# Side-chain replacements in a nanobody against an archaeal Nmd3 N-terminal domain-containing protein

The target is an archaeal Nmd3 N-terminal domain-containing protein, or possibly one domain of it: MIYTNSRSYEGILQIRPNNQEVLDYVKREIEKAGHVFITREIIKKFGIDLYLTNKYFLVQLGRRLKQRFPGTTTQSRTLYKTSRLTSRQVYRTTICFRLKENFE

The starting binder is a nanobody of 125 residues: QVQLQESGGGLVQAGGSLRLSCAASGGTFIVLSMGWFRQAPGKEREFVAASHFRTGNTYYADSVRGRFTISRDNAKNTVYLEMNSLKPEDTAVYYCAALIRRLGSGGSPRVNIFWGQGTQVTVSS

Predicted structure:
């Protein structure tokens, strides 16, 4: 098989806890953008992870989440590889949005 | 069940052109956007181009900007990729991707990504 679903992403949005209103907002923003795809979606009681194909959009989405909902974000970057052609380091970016408890 | 069907791949000499097509079918749905990704041997799948179906806005990876043109046909749920000035570096399997909202099921509408099986593009020196 030629697919590897986790290999086509540039970043992960984590939503904590699992909240349908936040997820619905995120999906509407992806729809509006038109160039960003969700390649993997993990939905658990403790939270939601969305694997996205564009890390710059992911960072902007984190900012929009803080403007729309009460909560905080944390950002982390994981070194994925070093390019042989350019010697540049390639990172996967994770934004974790934590919704405030009293918004449930 | 939604399916994506790519066509138009093949072998072409460097500097040549190809036109890819991808059509979505199966069931009741709205296409929100469609685009192309590609994967060369030993490399990760990378974004190539996308078209927003409502607005017609287009987006391109830097490596193809100015050489590739994406377009859509809303009535046929079809996206096209015109590839010009092809280089050996463009050799890859090209995958169609679509963001689709399914209709007619109970509960909230769902937006899902669907992938085609891929079409080979080979650019020879």
């Amino acid at each position: 098989m030629i697919y590897t679903n986790s290999r086509s992403y540039e970043g992960i949005l984590q939503i904590r806890p699992n909240n349908q209103e936040v997820l619905d907002y995120v999906k509407r923003e992806i729809e509006k953008a038109g160039h960003v795809f969700i390649t993997r979606e993990i939905i658990k009681k403790f939270g939601i992870d969305l694997y996205l194909t564009n890390k710059y959009f992911l960072v902007q989405l984190g900012r929009r989440l803080k403007q729309r909902f009460p909560g905080t974000t944390t950002q982390s970057r994981t070194l994925y590889k070093t390019s042989r052609l350019t010697s540049r380091q390639v990172y996967r970016t994770t934004i974790c949005f934590r919704l405030k408890e009293n918004f449930e | 069940q939604v399916q994506l069907q790519e066509s138009g791949g093949g072998l072409v000499q460097a500097g040549g052109s190809l036109r890819l097509s991808c059509a979505a079918s199966g069931g009741t749905f709205i296409v929100l956007s469609m685009g192309w990704f590609r994967q060369a041997p030993g490399k990760e799948r990378e974004f190539v181009a996308a078209s927003h179906f409502r607005t017609g806005n287009t987006y391109y990876a830097d490596s193809v900007r100015g050489r590739f043109t994406i377009s859509r046909d809303n009535a046929k749920n079809t996206v096209y990729l015109e590839m010009n000035s092809l280089k050996p570096e463009d050799t890859a399997v090209y995958y169609c991707a679509a963001l689709i909202r399914r209709l007619g099921s109970g509960g909230s509408p769902r937006v899902n990504i669907f992938w085609g099986q891929g079409t080979q593009v080979t650019v020879s020196s």

The target site runs from helical Lys27, Ile30, Glu31 and Ala33, through a loop from Gly34 to Ile38, to strand residues Thr39 and Glu41. It also includes Thr4, Asn5, Ser8, Thr53, Tyr80 and Lys81. Numbering is sequential along each chain and follows no antibody scheme.

All structures and binding outcomes here are computed predictions, and none comes from an assay. Each round is compared with the parent sequence, the best design so far.

## Round 1: S51T+R54N

Two replacements in the binder's second variable loop, CDR2, add a methyl group to Ser51 and remove the charge of Arg54. The starting design has no reliable placement on the target, so their partners are unknown. The variant ranks worse. It too is poorly located, and neither change can be singled out.

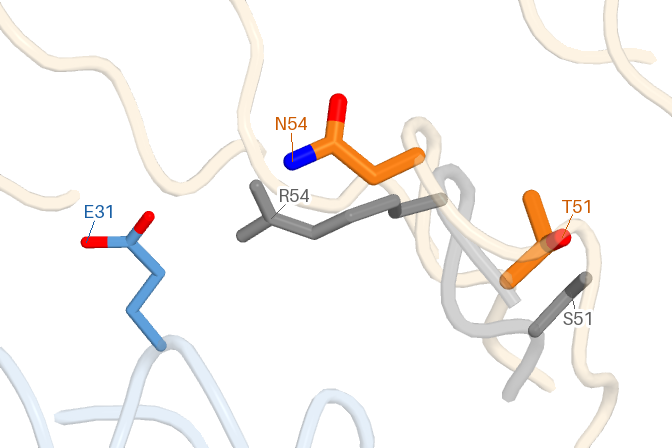
S51T+R54N is shown with target Glu31, with old side chains in gray, new ones in orange and target residues in blue. Throughout, dashed lines are the polar contacts of just the one model drawn; some don't hold up in repeat predictions, and the text doesn't count them.

## Round 2: S33I+R54G

Binder Ser33 in CDR1 becomes a bulkier isoleucine while Arg54 loses its side chain; neither has established contacts. This pair ranks worse than the parent sequence, and the pose stays uncertain. Both pairs so far remove Arg54, but neither isolates its effect.

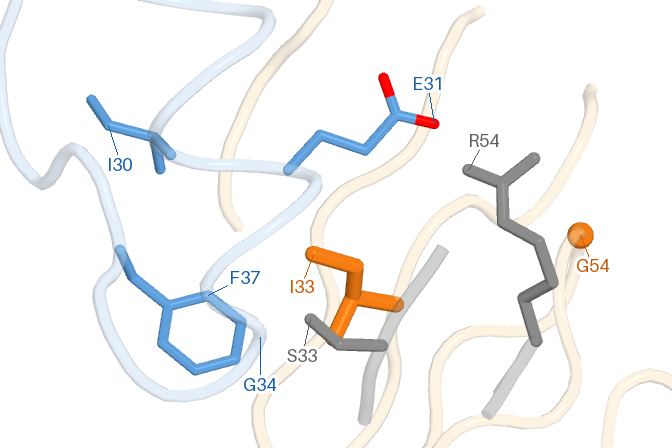
S33I+R54G appears with target Ile30, Glu31, Gly34 and Phe37.

## Round 3: A50T

Threonine puts a branched, polar side chain at binder Ala50 in CDR2, whose partners are undefined. The result ranks worse. Space may be limited here, although no dependable pose supports that reading.

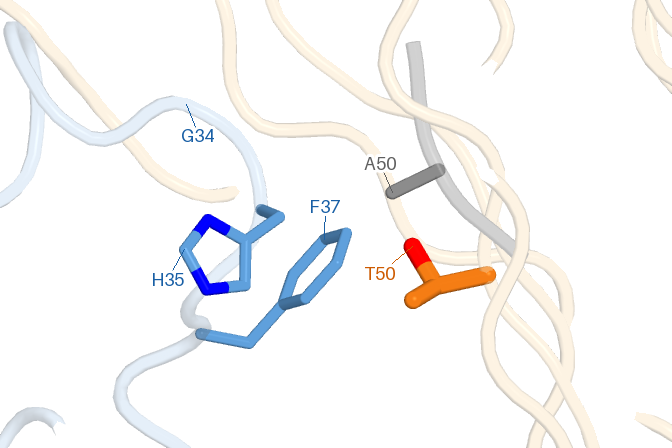
A50T is drawn with target Gly34, His35 and Phe37.

## Round 4: V111Y+I113L

In the binder's still unplaced CDR3, Val111 becomes aromatic and Ile113 becomes its isomer leucine. Together they rank worse. The complex remains too uncertain to suggest why.

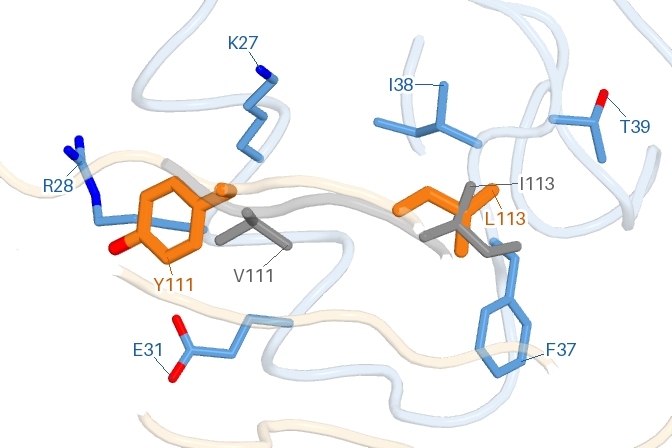
V111Y+I113L is shown with target Lys27, Arg28, Glu31, Phe37, Ile38 and Thr39.

## Round 5: L99I

Binder Leu99 in CDR3, with no assignable contacts, has its branch moved closer to the backbone. The design ranks about level with the parent sequence, which is retained. Rearranging the same hydrophobic bulk does not settle the pose.

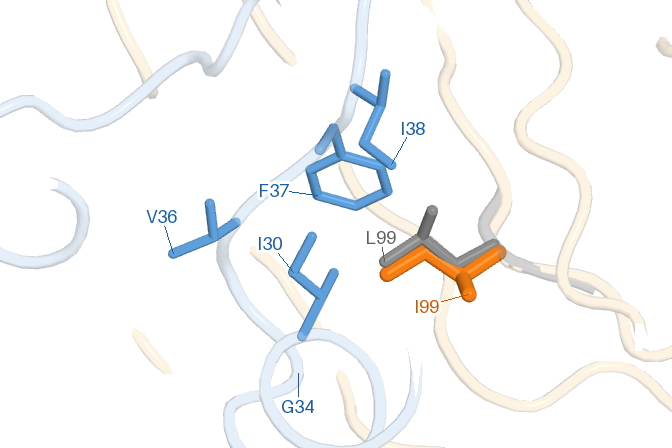
L99I appears with target Ile30, Gly34, Val36, Phe37 and Ile38.

## Round 6: L99R+R110L

This swap moves a positive charge along CDR3, from binder position 110 to 99, neither of which has known partners. It ranks worse. No trustworthy contacts emerge to explain the decline.

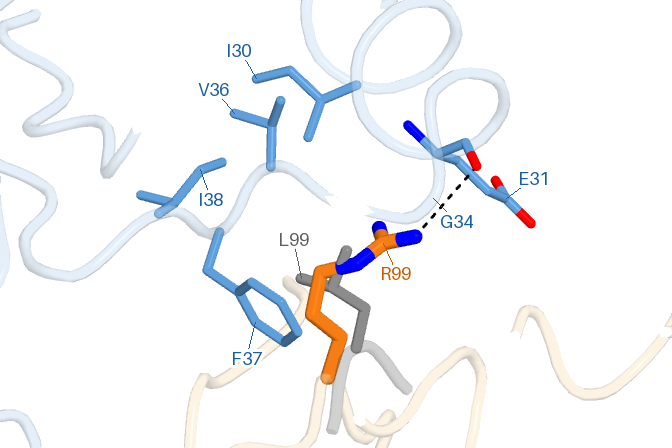
L99R is drawn with target Ile30, Glu31, Gly34 and Val36 to Ile38.

## Round 7: S51R

A long, charged arginine replaces binder Ser51, whose position against the target is unresolved. The variant ranks worse and offers no reliable pose to interpret. The starting design remains the parent sequence.

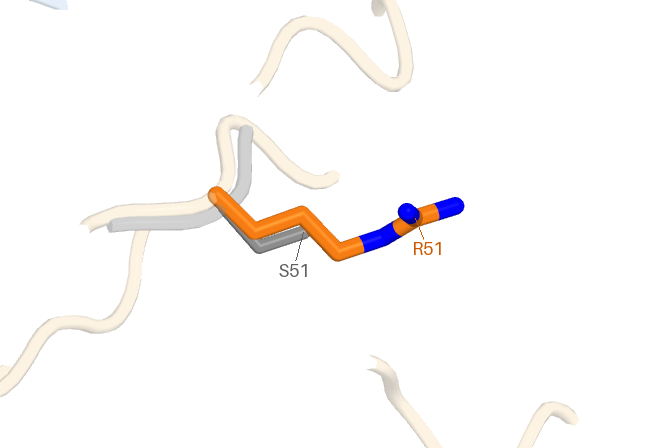
S51R is shown with the old binder laid onto the new pose and no target residue near enough to draw.

## Round 8: L99T+V111I

In CDR3, binder Leu99 becomes smaller and more polar, while Val111 gains one carbon. Neither has defined contacts beforehand. The pair ranks better and is carried forward.

An interface can now be described. Binder Ile111 rests against target Lys27 and hydrogen-bonds to it through its own backbone, while Thr99 only grazes target Val36 and Phe37. Less bulk at 99 or more at 111 could help CDR3 settle, but their contributions cannot be separated.

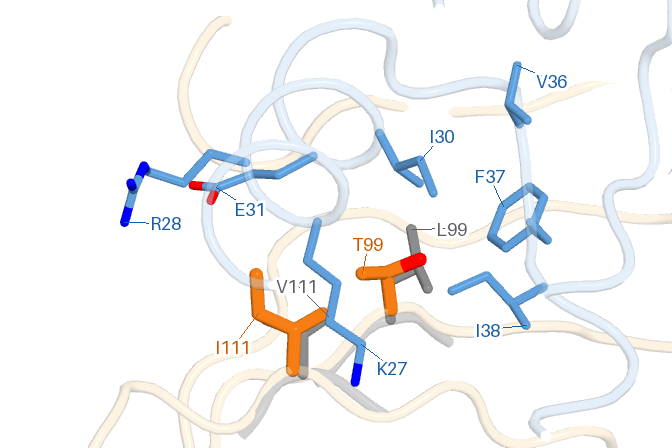
L99T+V111I appears with target Lys27, Arg28, Ile30, Glu31 and Val36 to Ile38.

## Round 9: I113T

Binder Ile113, which lies against target Ile38, becomes threonine. The design ranks far better and becomes the parent sequence.

Thr113 touches both target Phe37 and Ile38 and hydrogen-bonds to the Ile38 backbone, although binder His52 loses contact with target Gly34. Loops often leave backbone groups available for pairing, and threonine probably benefits by offering a hydroxyl while keeping a methyl for packing.

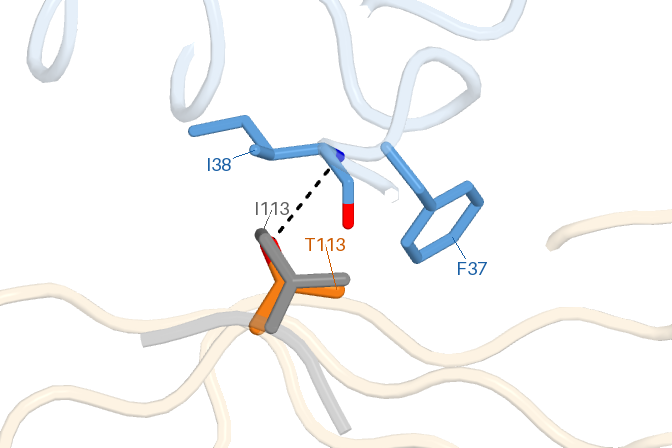
I113T is drawn with target Phe37 and Ile38.

## Round 10: T99S

Serine removes the methyl group from binder Thr99, which only brushes target Val36 and Phe37. This ranks worse.

Ser99 meets target Phe37, but the pose shifts. Binder His52 regains target Gly34, while in the framework Phe47 leaves target His35 and Trp115 loses its hydrogen bond to the target Ile38 backbone. Threonine's branch may help position the binder despite making little direct contact.

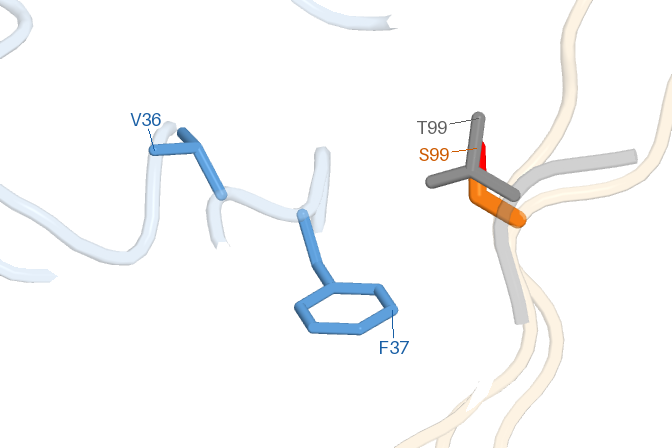
T99S is shown with target Val36 and Phe37.

## Round 11: A97L

At the base of CDR3, binder Ala97 sits against target Phe37. With leucine there, the design ranks far worse.

Leu97 still reaches that ring, but the binder moves. Its Glu44 loses a salt bridge with target Lys81, and its Trp115 loses both the bond to target Ile38 and contact with target Thr53. The larger side chain probably wedges apart surfaces that already fit.

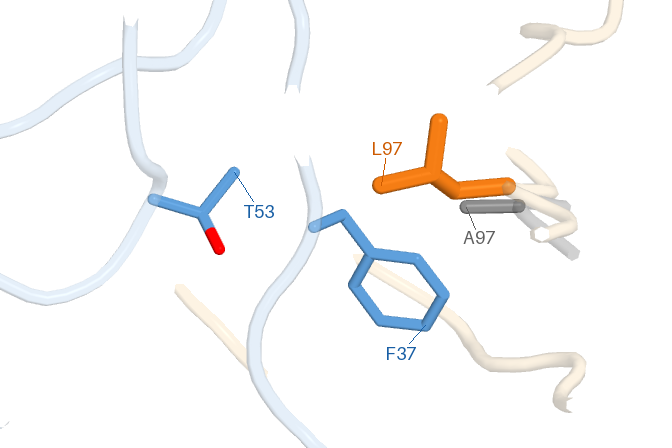
A97L appears with target Phe37 and Thr53.

## Round 12: L32F

Phenylalanine replaces binder Leu32, a CDR1 residue resting on target Glu31. The ranking is essentially unchanged, so leucine stays.

Phe32 keeps that contact. Binder His52 also reaches target Gly34, and binder Arg110 hydrogen-bonds to target Gln20 and touches Leu23. Additional contacts evidently need not improve a design.

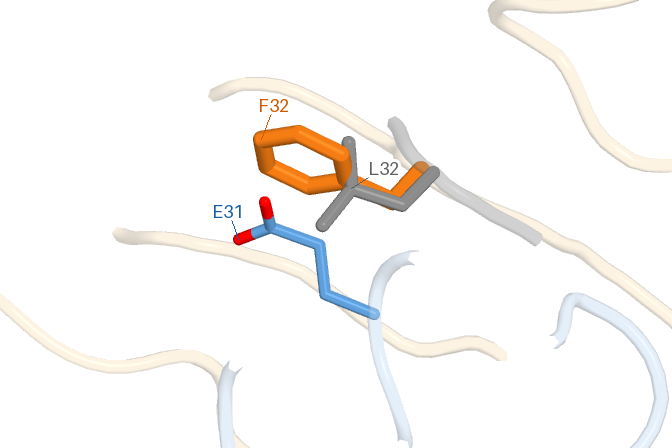
L32F is drawn with target Glu31.

## Round 13: T113W

Binder Thr113 touches target Phe37 and Ile38 and bonds to the latter's backbone. Its replacement by tryptophan ranks better, giving a new parent sequence.

The hydrogen bond is gone, but the indole spans target Lys27, Ile30, Phe37 and Ile38. Binder Thr99 now meets target Glu31, binder His52 switches its hydrogen bond from that residue's backbone to its side chain, and binder Ser33 eases away from target Gly34. Covering nonpolar surface across both helix and loop plausibly outweighs the lost bond, something the smaller isoleucine and leucine may be unable to do.

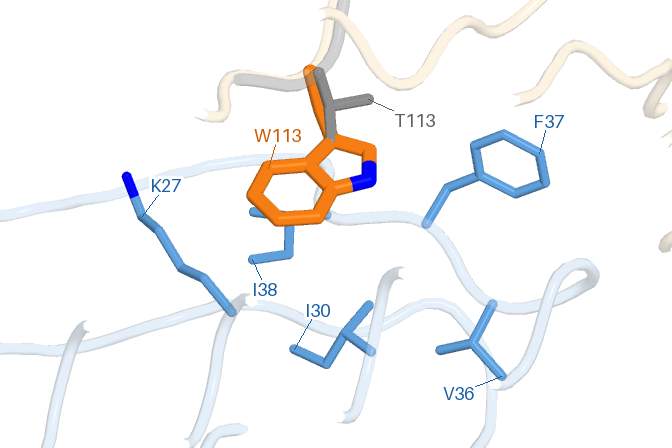
T113W is shown with target Lys27, Ile30, Val36, Phe37 and Ile38.

## Round 14: A97I+I111Q

Binder Ala97, against target Phe37, becomes isoleucine, and binder Ile111, whose backbone bonds to target Lys27, becomes glutamine. The combination ranks far worse.

In a shifted pose, Ile97 keeps the ring contact but Gln111 finds no lasting partner. Binder Ser33 and His52 gain contacts on the target loop, while His52 and Thr99 lose target Glu31 and Trp113 loses target Ile30. Crowding at 97 would agree with A97L, although either replacement could be responsible.

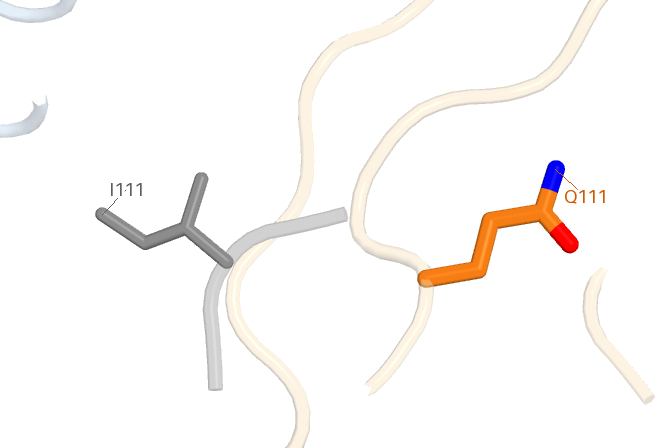
I111Q is shown with the old binder laid onto the new pose and no target residue within drawing range.

## Round 15: S33Q

Glutamine lengthens binder Ser33, which lies at the edge of contact with target Gly34 and Phe37. The variant ranks far worse.

Gln33 presses on both residues and hydrogen-bonds to the target Val36 backbone. However, the pose shifts, separating binder Thr99 from target Glu31 and binder Trp113 from target Ile30. The gain on the loop seems to cost the fit against the helix.

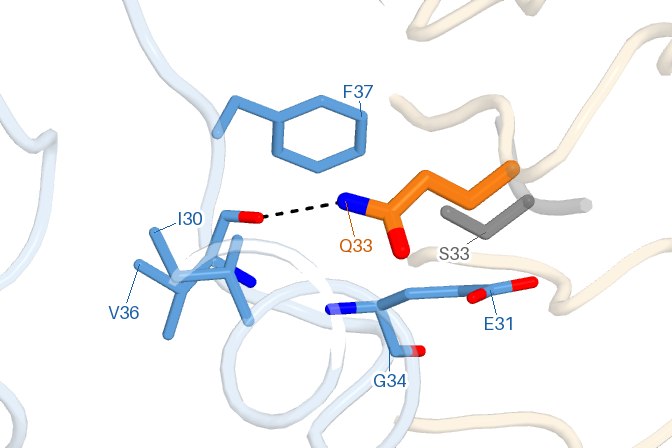
S33Q appears with target Ile30, Glu31, Gly34, Val36 and Phe37.

## Round 16: L32Q

Binder Leu32, next to target Glu31, is exchanged for polar glutamine. Compared with the parent sequence, this ranks far worse.

Gln32 still touches Glu31, yet the binder is displaced: its Glu44 leaves target Tyr80, its Thr99 leaves target Glu31, and its Trp115 no longer bonds to target Ile38. Since phenylalanine is tolerated, hydrophobic character probably matters more here than exact shape.

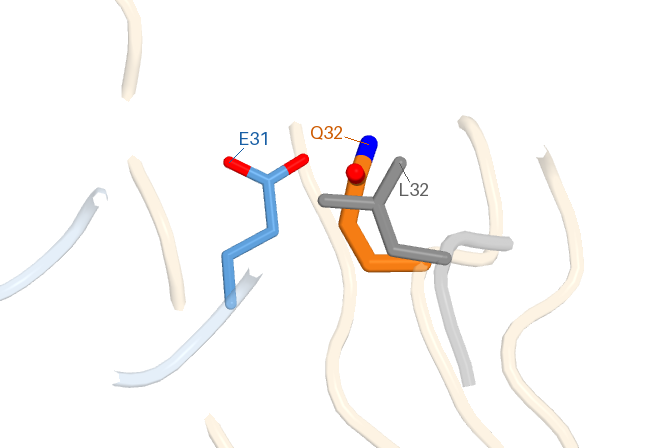
L32Q is drawn with target Glu31.

## Round 17: G35W+Y59R

Binder Gly35 in CDR1, scarcely touching target Phe37, becomes tryptophan. Binder Tyr59 in CDR2, lying on target Gly34 and His35, becomes arginine. The pair ranks far worse.

The nanobody docks differently, with Trp35 on target Phe37 and Ile38, and Arg59 on target Phe37 and Thr53, bonding to the latter's backbone. An indole may not fit where glycine sits, but losing the tyrosine could also contribute.

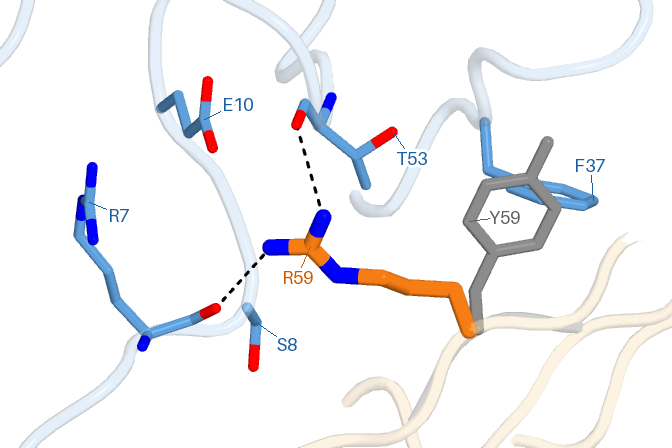
Y59R is shown with target Arg7, Ser8, Glu10, Phe37 and Thr53, with the old binder laid onto the new pose.

## Round 18: S33Y+Y59F

Binder Ser33, skimming target Gly34 and Phe37, gains an aromatic ring, while binder Tyr59, on target Gly34 and His35, loses its hydroxyl. The resulting design ranks far worse.

In a different pose, Tyr33 bonds to the backbones of target Ile30 and Val36 and touches Glu31 and Phe37. Phe59 lies along target His35, Val36 and Phe37. Excess bulk at 33 would be consistent with S33I and S33Q, though Y59F is untested alone.

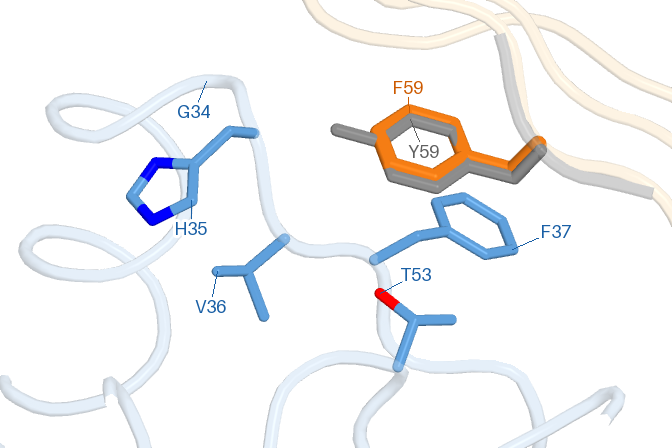
Y59F is shown with target Gly34 to Phe37 and Thr53, with the old binder laid onto the new pose.

## The design carrying L99T+V111I+I113W

The best design overall is that of round 13, which ranks far better than the start and has a confidently predicted interface: QVQLQESGGGLVQAGGSLRLSCAASGGTFIVLSMGWFRQAPGKEREFVAASHFRTGNTYYADSVRGRFTISRDNAKNTVYLEMNSLKPEDTAVYYCAATIRRLGSGGSPRINWFWGQGTQVTVSS

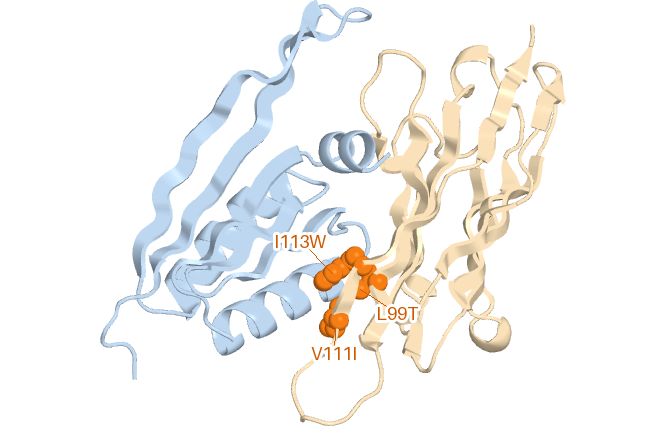
The whole final complex has the target in pale blue, the binder in pale orange and side chains that differ from the start as orange spheres.

## What the target wants from a binder

The predictions favor a binder that surrounds target Phe37 while holding the adjacent helix. Binder Ala50, Ala97, Trp113 and the framework's own Phe37 all meet that ring. Tryptophan is the preferred residue tried at 113, bridging loop and helix, followed by hydrogen-bonding threonine.

Along the helix, binder Leu32, His52 and Thr99 engage target Glu31, and the Ile111 backbone holds target Lys27. Position 32 suits a hydrophobic side chain, and position 99 prefers threonine to serine. The benefit of Ile111 is seen only together with Thr99.

Elsewhere, binder Phe47 and Tyr59 cover target His35, Glu44 meets target Tyr80, Arg45 meets target Ser8, and Trp115 bonds to the target Ile38 backbone while touching Thr39 and Thr53. These modelled contacts look worth preserving, although none is tested in isolation.

The predictions disfavor glutamine at binder position 32 and the larger side chains tried at 33, 50 and 97, and possibly at 35. They favor keeping these last four positions small, since a new local contact tends not to repay a disturbance to the rest of the interface.